A helical histidine sits among the contacts between a nanobody and its target, the ethyl tert-butyl ether degradation protein EthD from Sphingobium. Its ring can both pack against side chains and form hydrogen bonds, and the starting binder uses it in both ways. All structures and binding effects here are computed, not measured.

Target sequence: MKEYVYVVHTRPLPGREDDFNKWYSDEHLADVVALPGFVAAQRYRIADPADPKSPERIYLSTYTMRTDDPQAALDHMHKLVASGEMHVTDAVEVSDAVAHLYEVITPVVTAD

Starting nanobody: QVQLQESGGGLVQAGGSLRLSCAASGRINDDYLYGWFRQAPGTEREFVAAIFGSNLNAYYADSVKGRFTISIDKAKNTVYLQMNSLKPEDTAVYYCAAFRRVSGVGGPLYWGQGTQVTVSS

Predicted complex (target, then binder):
Amino acid sequence: MKEYVYVVHTRPLPGREDDFNKWYSDEHLADVVALPGFVAAQRYRIADPADPKSPERIYLSTYTMRTDDPQAALDHMHKLVASGEMHVTDAVEVSDAVAHLYEVITPVVTAD
Amino acid sequence: QVQLQESGGGLVQAGGSLRLSCAASGRINDDYLYGWFRQAPGTEREFVAAIFGSNLNAYYADSVKGRFTISIDKAKNTVYLQMNSLKPEDTAVYYCAAFRRVSGVGGPLYWGQGTQVTVSS
């Protein structure tokens, strides 16, 4: 099996940041990691934003994947979203969402 | 931007067939998942079927498996729902939808206006 990281940038709809973060942090990461081919996930926000209240605030999610077919794993997730089997908040600005799949090409390198 | 326009609804007797069409205003895009949803009065909208624009793999709600077929004709920029062996419980407004294939973070970006399907016993 190969390893990948799936990197997702999203933002909440205006006025929906609390709903967005609650759903994402309390619910969505666990739901995705429970699917075949996903092994871990973490969320990030910009550490030093120019304006912490800006509606342009973008959040980052990363998903570690271990699978022989990462596109099939992602398509399975998208099917569950479309069918309603996976709950998805209405607080996401979906038109601005961006995702990229990366293959791992090094082991983890740590500081001595 | 995608605009979606459904057609092909109508009245049909139980056991009959209908084919719904959903014309997309832009080119059918490999970055989208296209689907059909339905809503009967007093109920929440429910998933019926979806198809990936990229590889044409299709998925169905359990209640319609074996009876309904979703397909894409890319030359006509049209998504179809062939509905066979119709039952009275299939009576609903049917909506075409398009989803961006982005990480499972959102529902449909674009909806059609809906087309009524009525199945009489």

Numbering runs sequentially along each chain, without an antibody scheme, making that histidine H78. Binder F52 in CDR2 rests against it, while the backbone of CDR3 residues S103 and G104 hydrogen-bonds to it. Each mutant is made from, and compared with, the parent sequence, meaning the best design so far.

## R101N + S103Y

The R101N + S103Y mutant is predicted to bind more weakly than the parent sequence. Binder R101 normally forms a salt bridge with target D75, and little S103 fits against target Y6 and V8. Lost charge or added bulk could be responsible, but the mutant cannot be placed reliably.

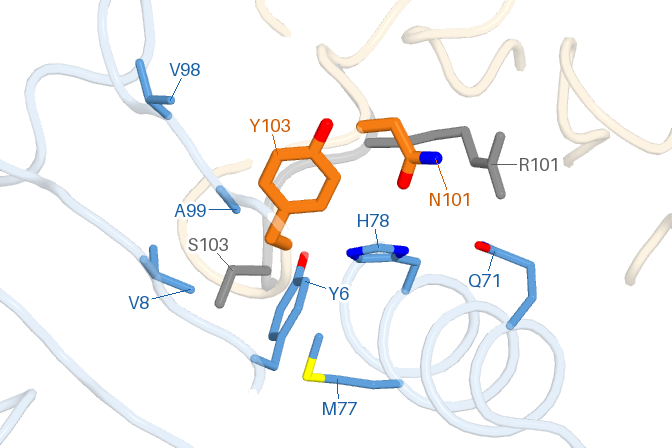
R101N + S103Y near target Y6, V8 and H78, with old side chains gray, new ones orange and target residues blue. The close-ups each come from a single predicted structure, whose polar contacts are dashed; the text counts only contacts that most of the models share.

## G106D

With G106D, the binder is expected to hold the target less tightly. This CDR3 glycine grazes target V81, V88 and V94. Those valines seem poor company for a carboxylate, though the mutant's pose is uncertain.

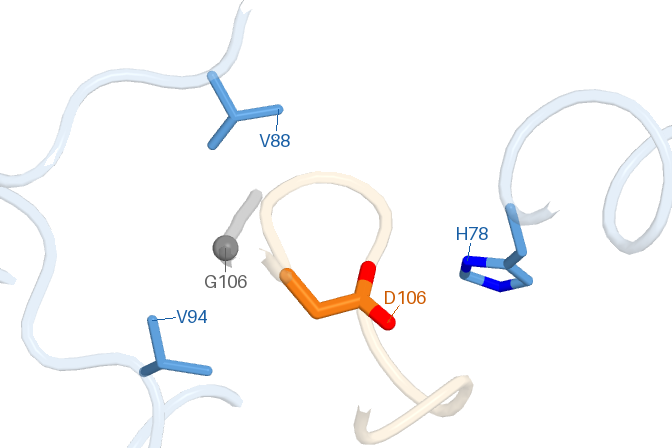
G106D beside target H78, V88 and V94.

## R100K + G104R

Taking on R100K + G104R would bring a large predicted loss of binding. Binder R100 hydrogen-bonds to the target backbone at V94, S95 and A97, a pattern lysine may struggle to match. Arginine at 104 adds bulk and charge beside target H78. Without a dependable structure, the two effects remain guesses.

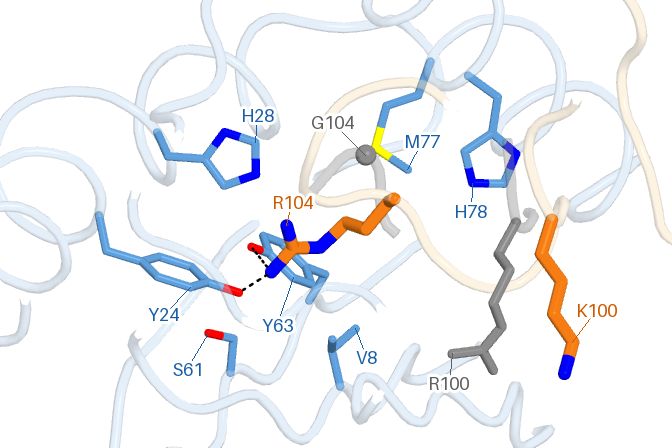
R100K + G104R with target Y24, H28, Y63 and H78.

## F99G + L109D

F99G + L109D gives weaker modelled binding. In the parent sequence, F99 covers target A82 and L109 lies against target V94 and S95. Both mutations remove hydrophobic surface from CDR3, a plausible cost, although no clear pose emerges.

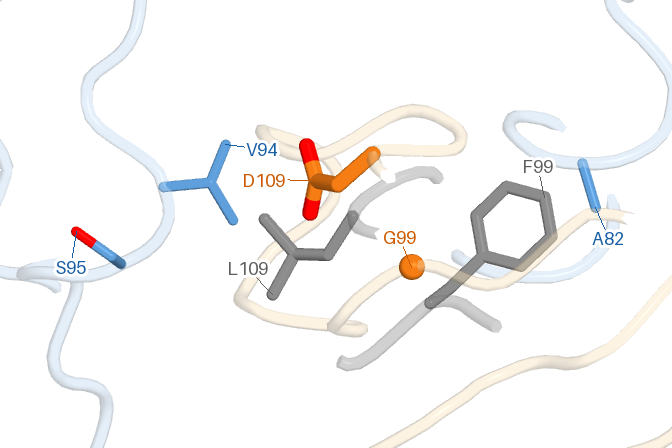
F99G + L109D near target A82, V94 and S95.

## L33I + G104D

With L33I + G104D, predicted binding tightens, and both mutations join the parent sequence. Where glycine offered a backbone hydrogen bond to target H78, binder D104 hydrogen-bonds to target Y24, H28 and Y63 and nestles against V8 and M77. Tyrosine hydroxyls and histidine are natural partners for a carboxylate.

In CDR1, I33 makes firmer contact with target H78 than leucine did, so it may contribute too. The gain comes despite binder R100 losing its bonds to target S95 and A97.

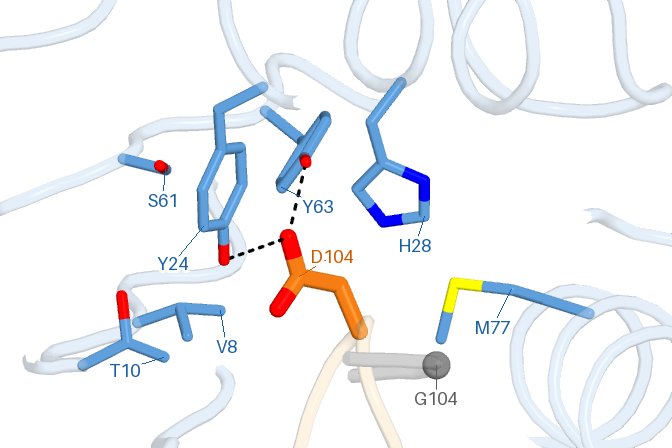
G104D among target V8, Y24, H28, Y63 and M77.

## F52Y + F99Y

Adding F52Y + F99Y would sharply reduce computed binding. Binder F52 leans on target D75 and K79, and binder F99 on target V81 and A82. Each ring gains only a hydroxyl, so perhaps one lacks room for it. The mutant's placement is too uncertain to say.

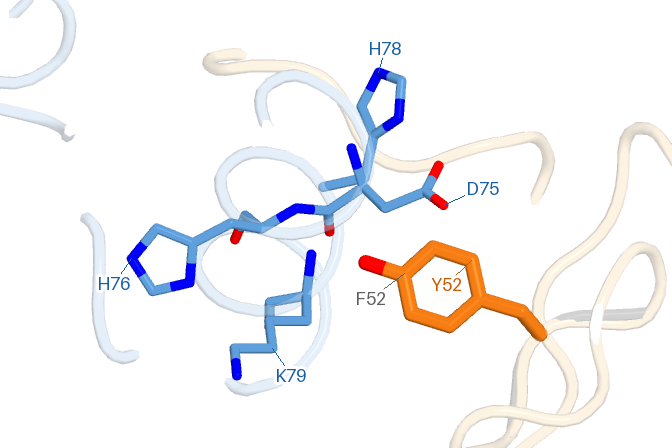
F52Y, laid onto the earlier design's pose, beside target D75, H78 and K79.

## D104N + V105L

The D104N + V105L mutant is predicted to bind far more weakly, and has no trustworthy pose. Asparagine removes the charge facing target Y24, H28 and Y63. Leucine enlarges a side chain already fitted against target W23, Y24, V88 and V92. Either could unsettle the loop.

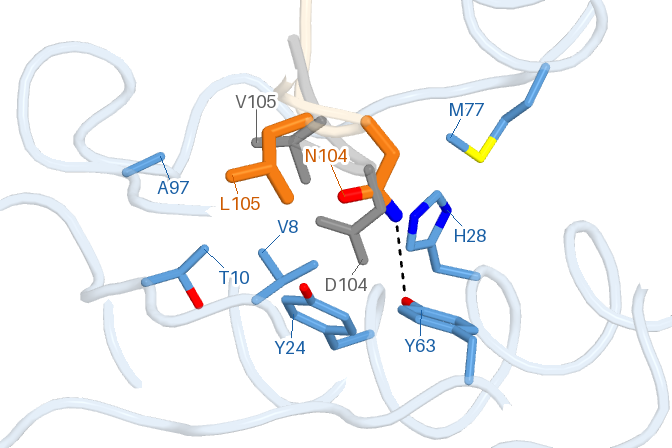
D104N + V105L near target T10, Y24, H28 and Y63.

## R101E + G107S

With R101E + G107S, the binder is expected to grip much less tightly. Binder R101 pairs with target D75 and touches H78, whereas binder G107 only brushes target V94. Glutamate could turn the salt bridge into repulsion, but the new contacts are unresolved and the serine may also matter.

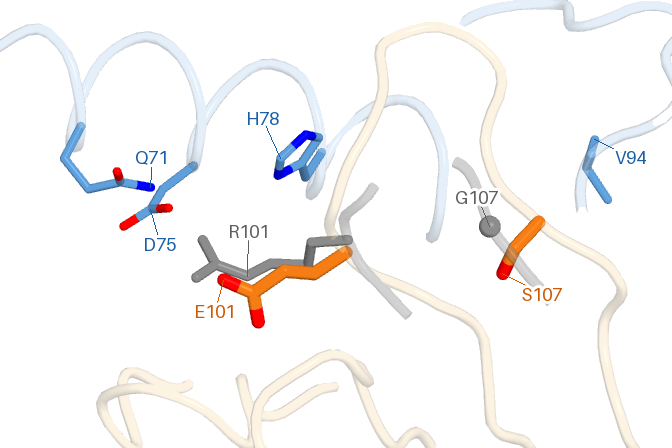
R101E + G107S with target D75, H78 and V94.

## S54Y

Introducing S54Y improves predicted binding, and the mutation is kept. The CDR2 serine has no lasting contact with the target. Tyrosine reaches target D75, packing against it and hydrogen-bonding to it, which probably explains the gain.

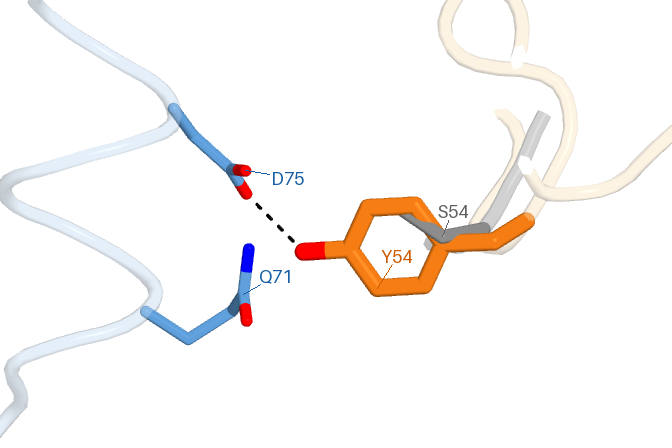
S54Y beside target Q71 and D75.

## Y54L

The Y54L mutant binds far more weakly in the prediction. Leucine has no hydroxyl to offer target D75 and loses the packing too. Serine also lacked these contacts, so they may not explain the whole drop.

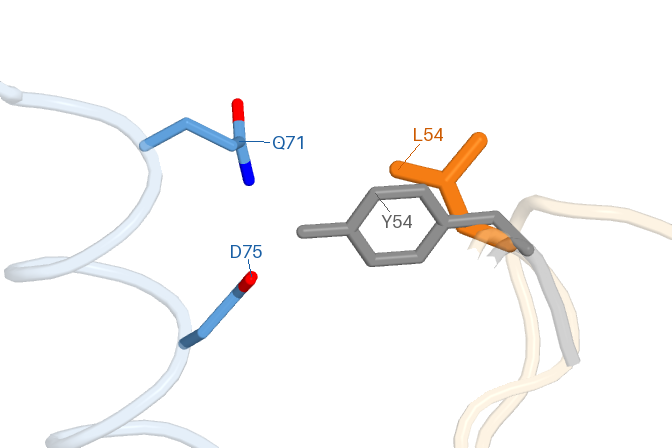
Y54L beside target Q71 and D75.

## G106N

With G106N, modelled binding loosens. Like glycine, asparagine only skims target V81 and V94. Meanwhile binder F99 loses target V81, and binder R101 loses its salt bridge to target D75, suggesting that a side chain here disturbs the loop.

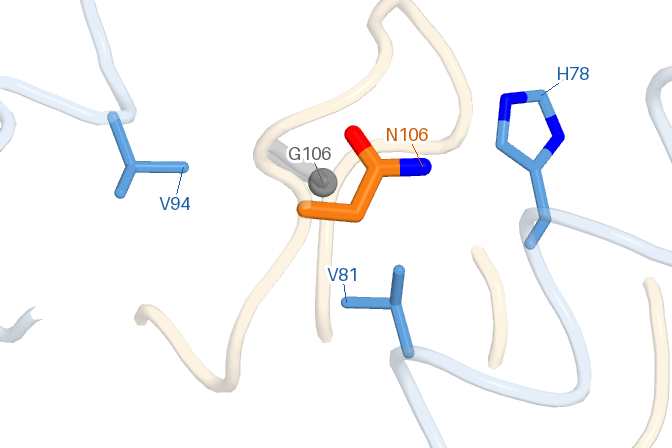
G106N near target H78, V81 and V94.

## L56G + D104G

Adopting L56G + D104G would mean a predicted loss of binding. Binder position 56 makes no consistent target contact either way. Glycine at 104 gives up the hydrogen bonds to target Y24, H28 and Y63, making it the likelier cause.

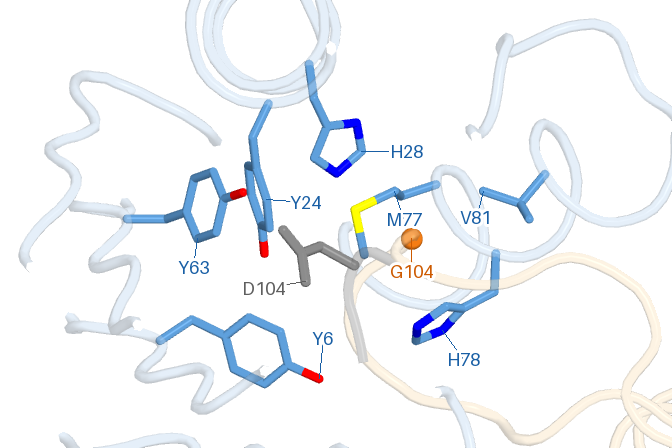
D104G among target Y24, H28, Y63 and M77.

## G106R

The G106R mutant is computed to bind more weakly. Arginine does pack against target V81, which glycine hardly reaches. However, binder R101 again loses its salt bridge, and binder V105 leaves target T10. The new contact apparently fails to repay the disruption.

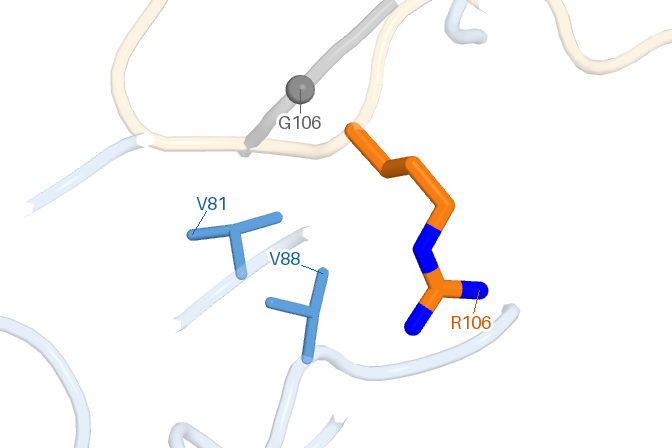
G106R beside target V81 and V88.

## I33L + D104G

With I33L + D104G, the binder is predicted to attach less tightly. This double reversion loosens CDR1's contact with target H78 and trades the aspartate's network for a backbone bond to that histidine. The earlier pair still seems useful with binder Y54 present.

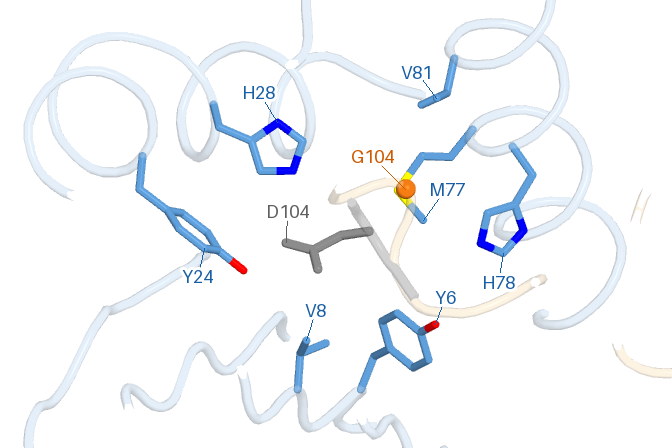
D104G near target Y24, H28, M77 and H78.

## Y59W + R101L

Taking on Y59W + R101L improves computed binding, and both mutations carry forward. Binder W59 lies against target K79 as tyrosine did, offering a broader ring to the lysine's hydrocarbon chain. Binder L101 retains contact with target H78 but gives up the salt bridge to D75. That bridge appears dispensable here, though the contacts do not reveal which mutation helps.

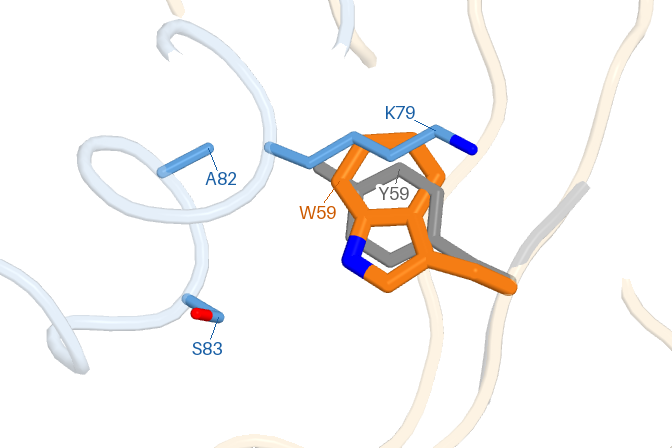
Y59W beside target K79, A82 and S83.

## G106D with W59 and L101 present

G106D again gives weaker predicted binding than the parent sequence. Glycine lightly touches target V81, and aspartate adds only glancing contacts with target H78, V88 and V94. Binder S103 gains a backbone bond to target H78, apparently too little to offset a charged side chain among valines.

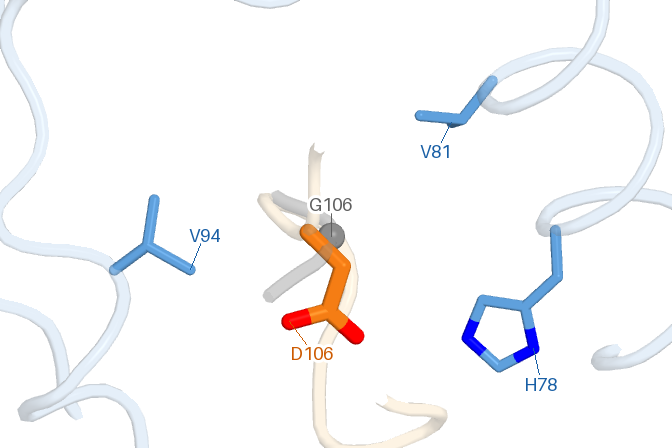
G106D near target H78, V81 and V94.

## D104G

With D104G alone, the binder is expected to hold on less tightly. The hydrogen bonds to target Y24, H28 and Y63 disappear, and renewed bonds from binder R100 to target V94 and S95 do not compensate. This mutant isolates the aspartate, supporting its value independently of any change at binder position 33.

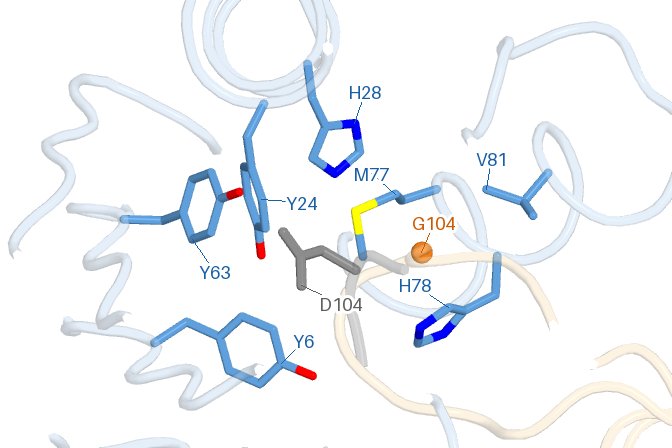
D104G among target Y24, H28, Y63 and H78.

## V102T + G106D

Adding V102T + G106D would lower modelled binding. Binder V102 sits against target A97, which the more polar threonine scarcely meets, and binder D106 again makes only faint contacts. Since G106D is unfavorable alone, the threonine's share is unclear.

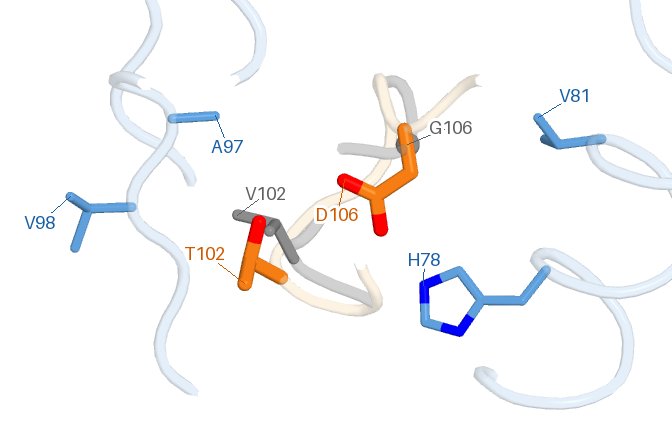
V102T + G106D with target H78, V81, A97 and V98.

## F99V + G106D

The F99V + G106D mutant is predicted to bind more weakly. Valine preserves phenylalanine's contact with target A82, while aspartate finds no firm partner around target V81 and V94. G106D could account for the loss by itself.

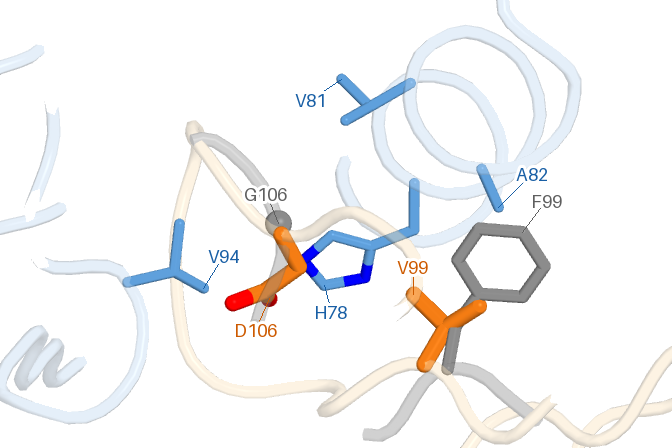
F99V + G106D with target H78, V81, A82 and V94.

## What EthD wants from a binder

The best design carries L33I + S54Y + Y59W + R101L + G104D. It has a confidently modelled interface and is predicted to bind far better than the starting nanobody.

Final sequence: QVQLQESGGGLVQAGGSLRLSCAASGRINDDYIYGWFRQAPGTEREFVAAIFGYNLNAWYADSVKGRFTISIDKAKNTVYLQMNSLKPEDTAVYYCAAFRLVSDVGGPLYWGQGTQVTVSS

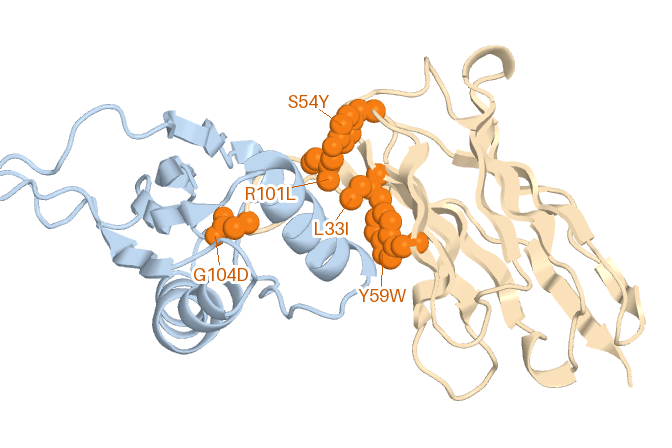
The final complex, with the target pale blue, the binder pale orange and side chains that differ from the start as orange spheres.

The predictions favor an aspartate at binder position 104, hydrogen-bonding to target Y24, H28 and Y63, and a tyrosine at 54, reaching target D75. Single mutations support both choices.

Around them, the favored design uses hydrophobic packing, although these positions change only in pairs of mutations. Binder I33 and L101 meet target H78, while aromatic binder residues F52, W59 and F99 cover the target helix from D75 to A82. Compact binder valines complete the fit, V102 against target A97 and V105 against target T10, W23, Y24 and V92.

The predictions also favor keeping glycine at binder position 106, probably for its small size or flexibility, since acidic, neutral and basic replacements all fare worse. They argue against leucine at 54 and against giving up the aspartate at 104. More tentatively, they discourage a negative charge at 101 or adding hydroxyls to F52 and F99 together.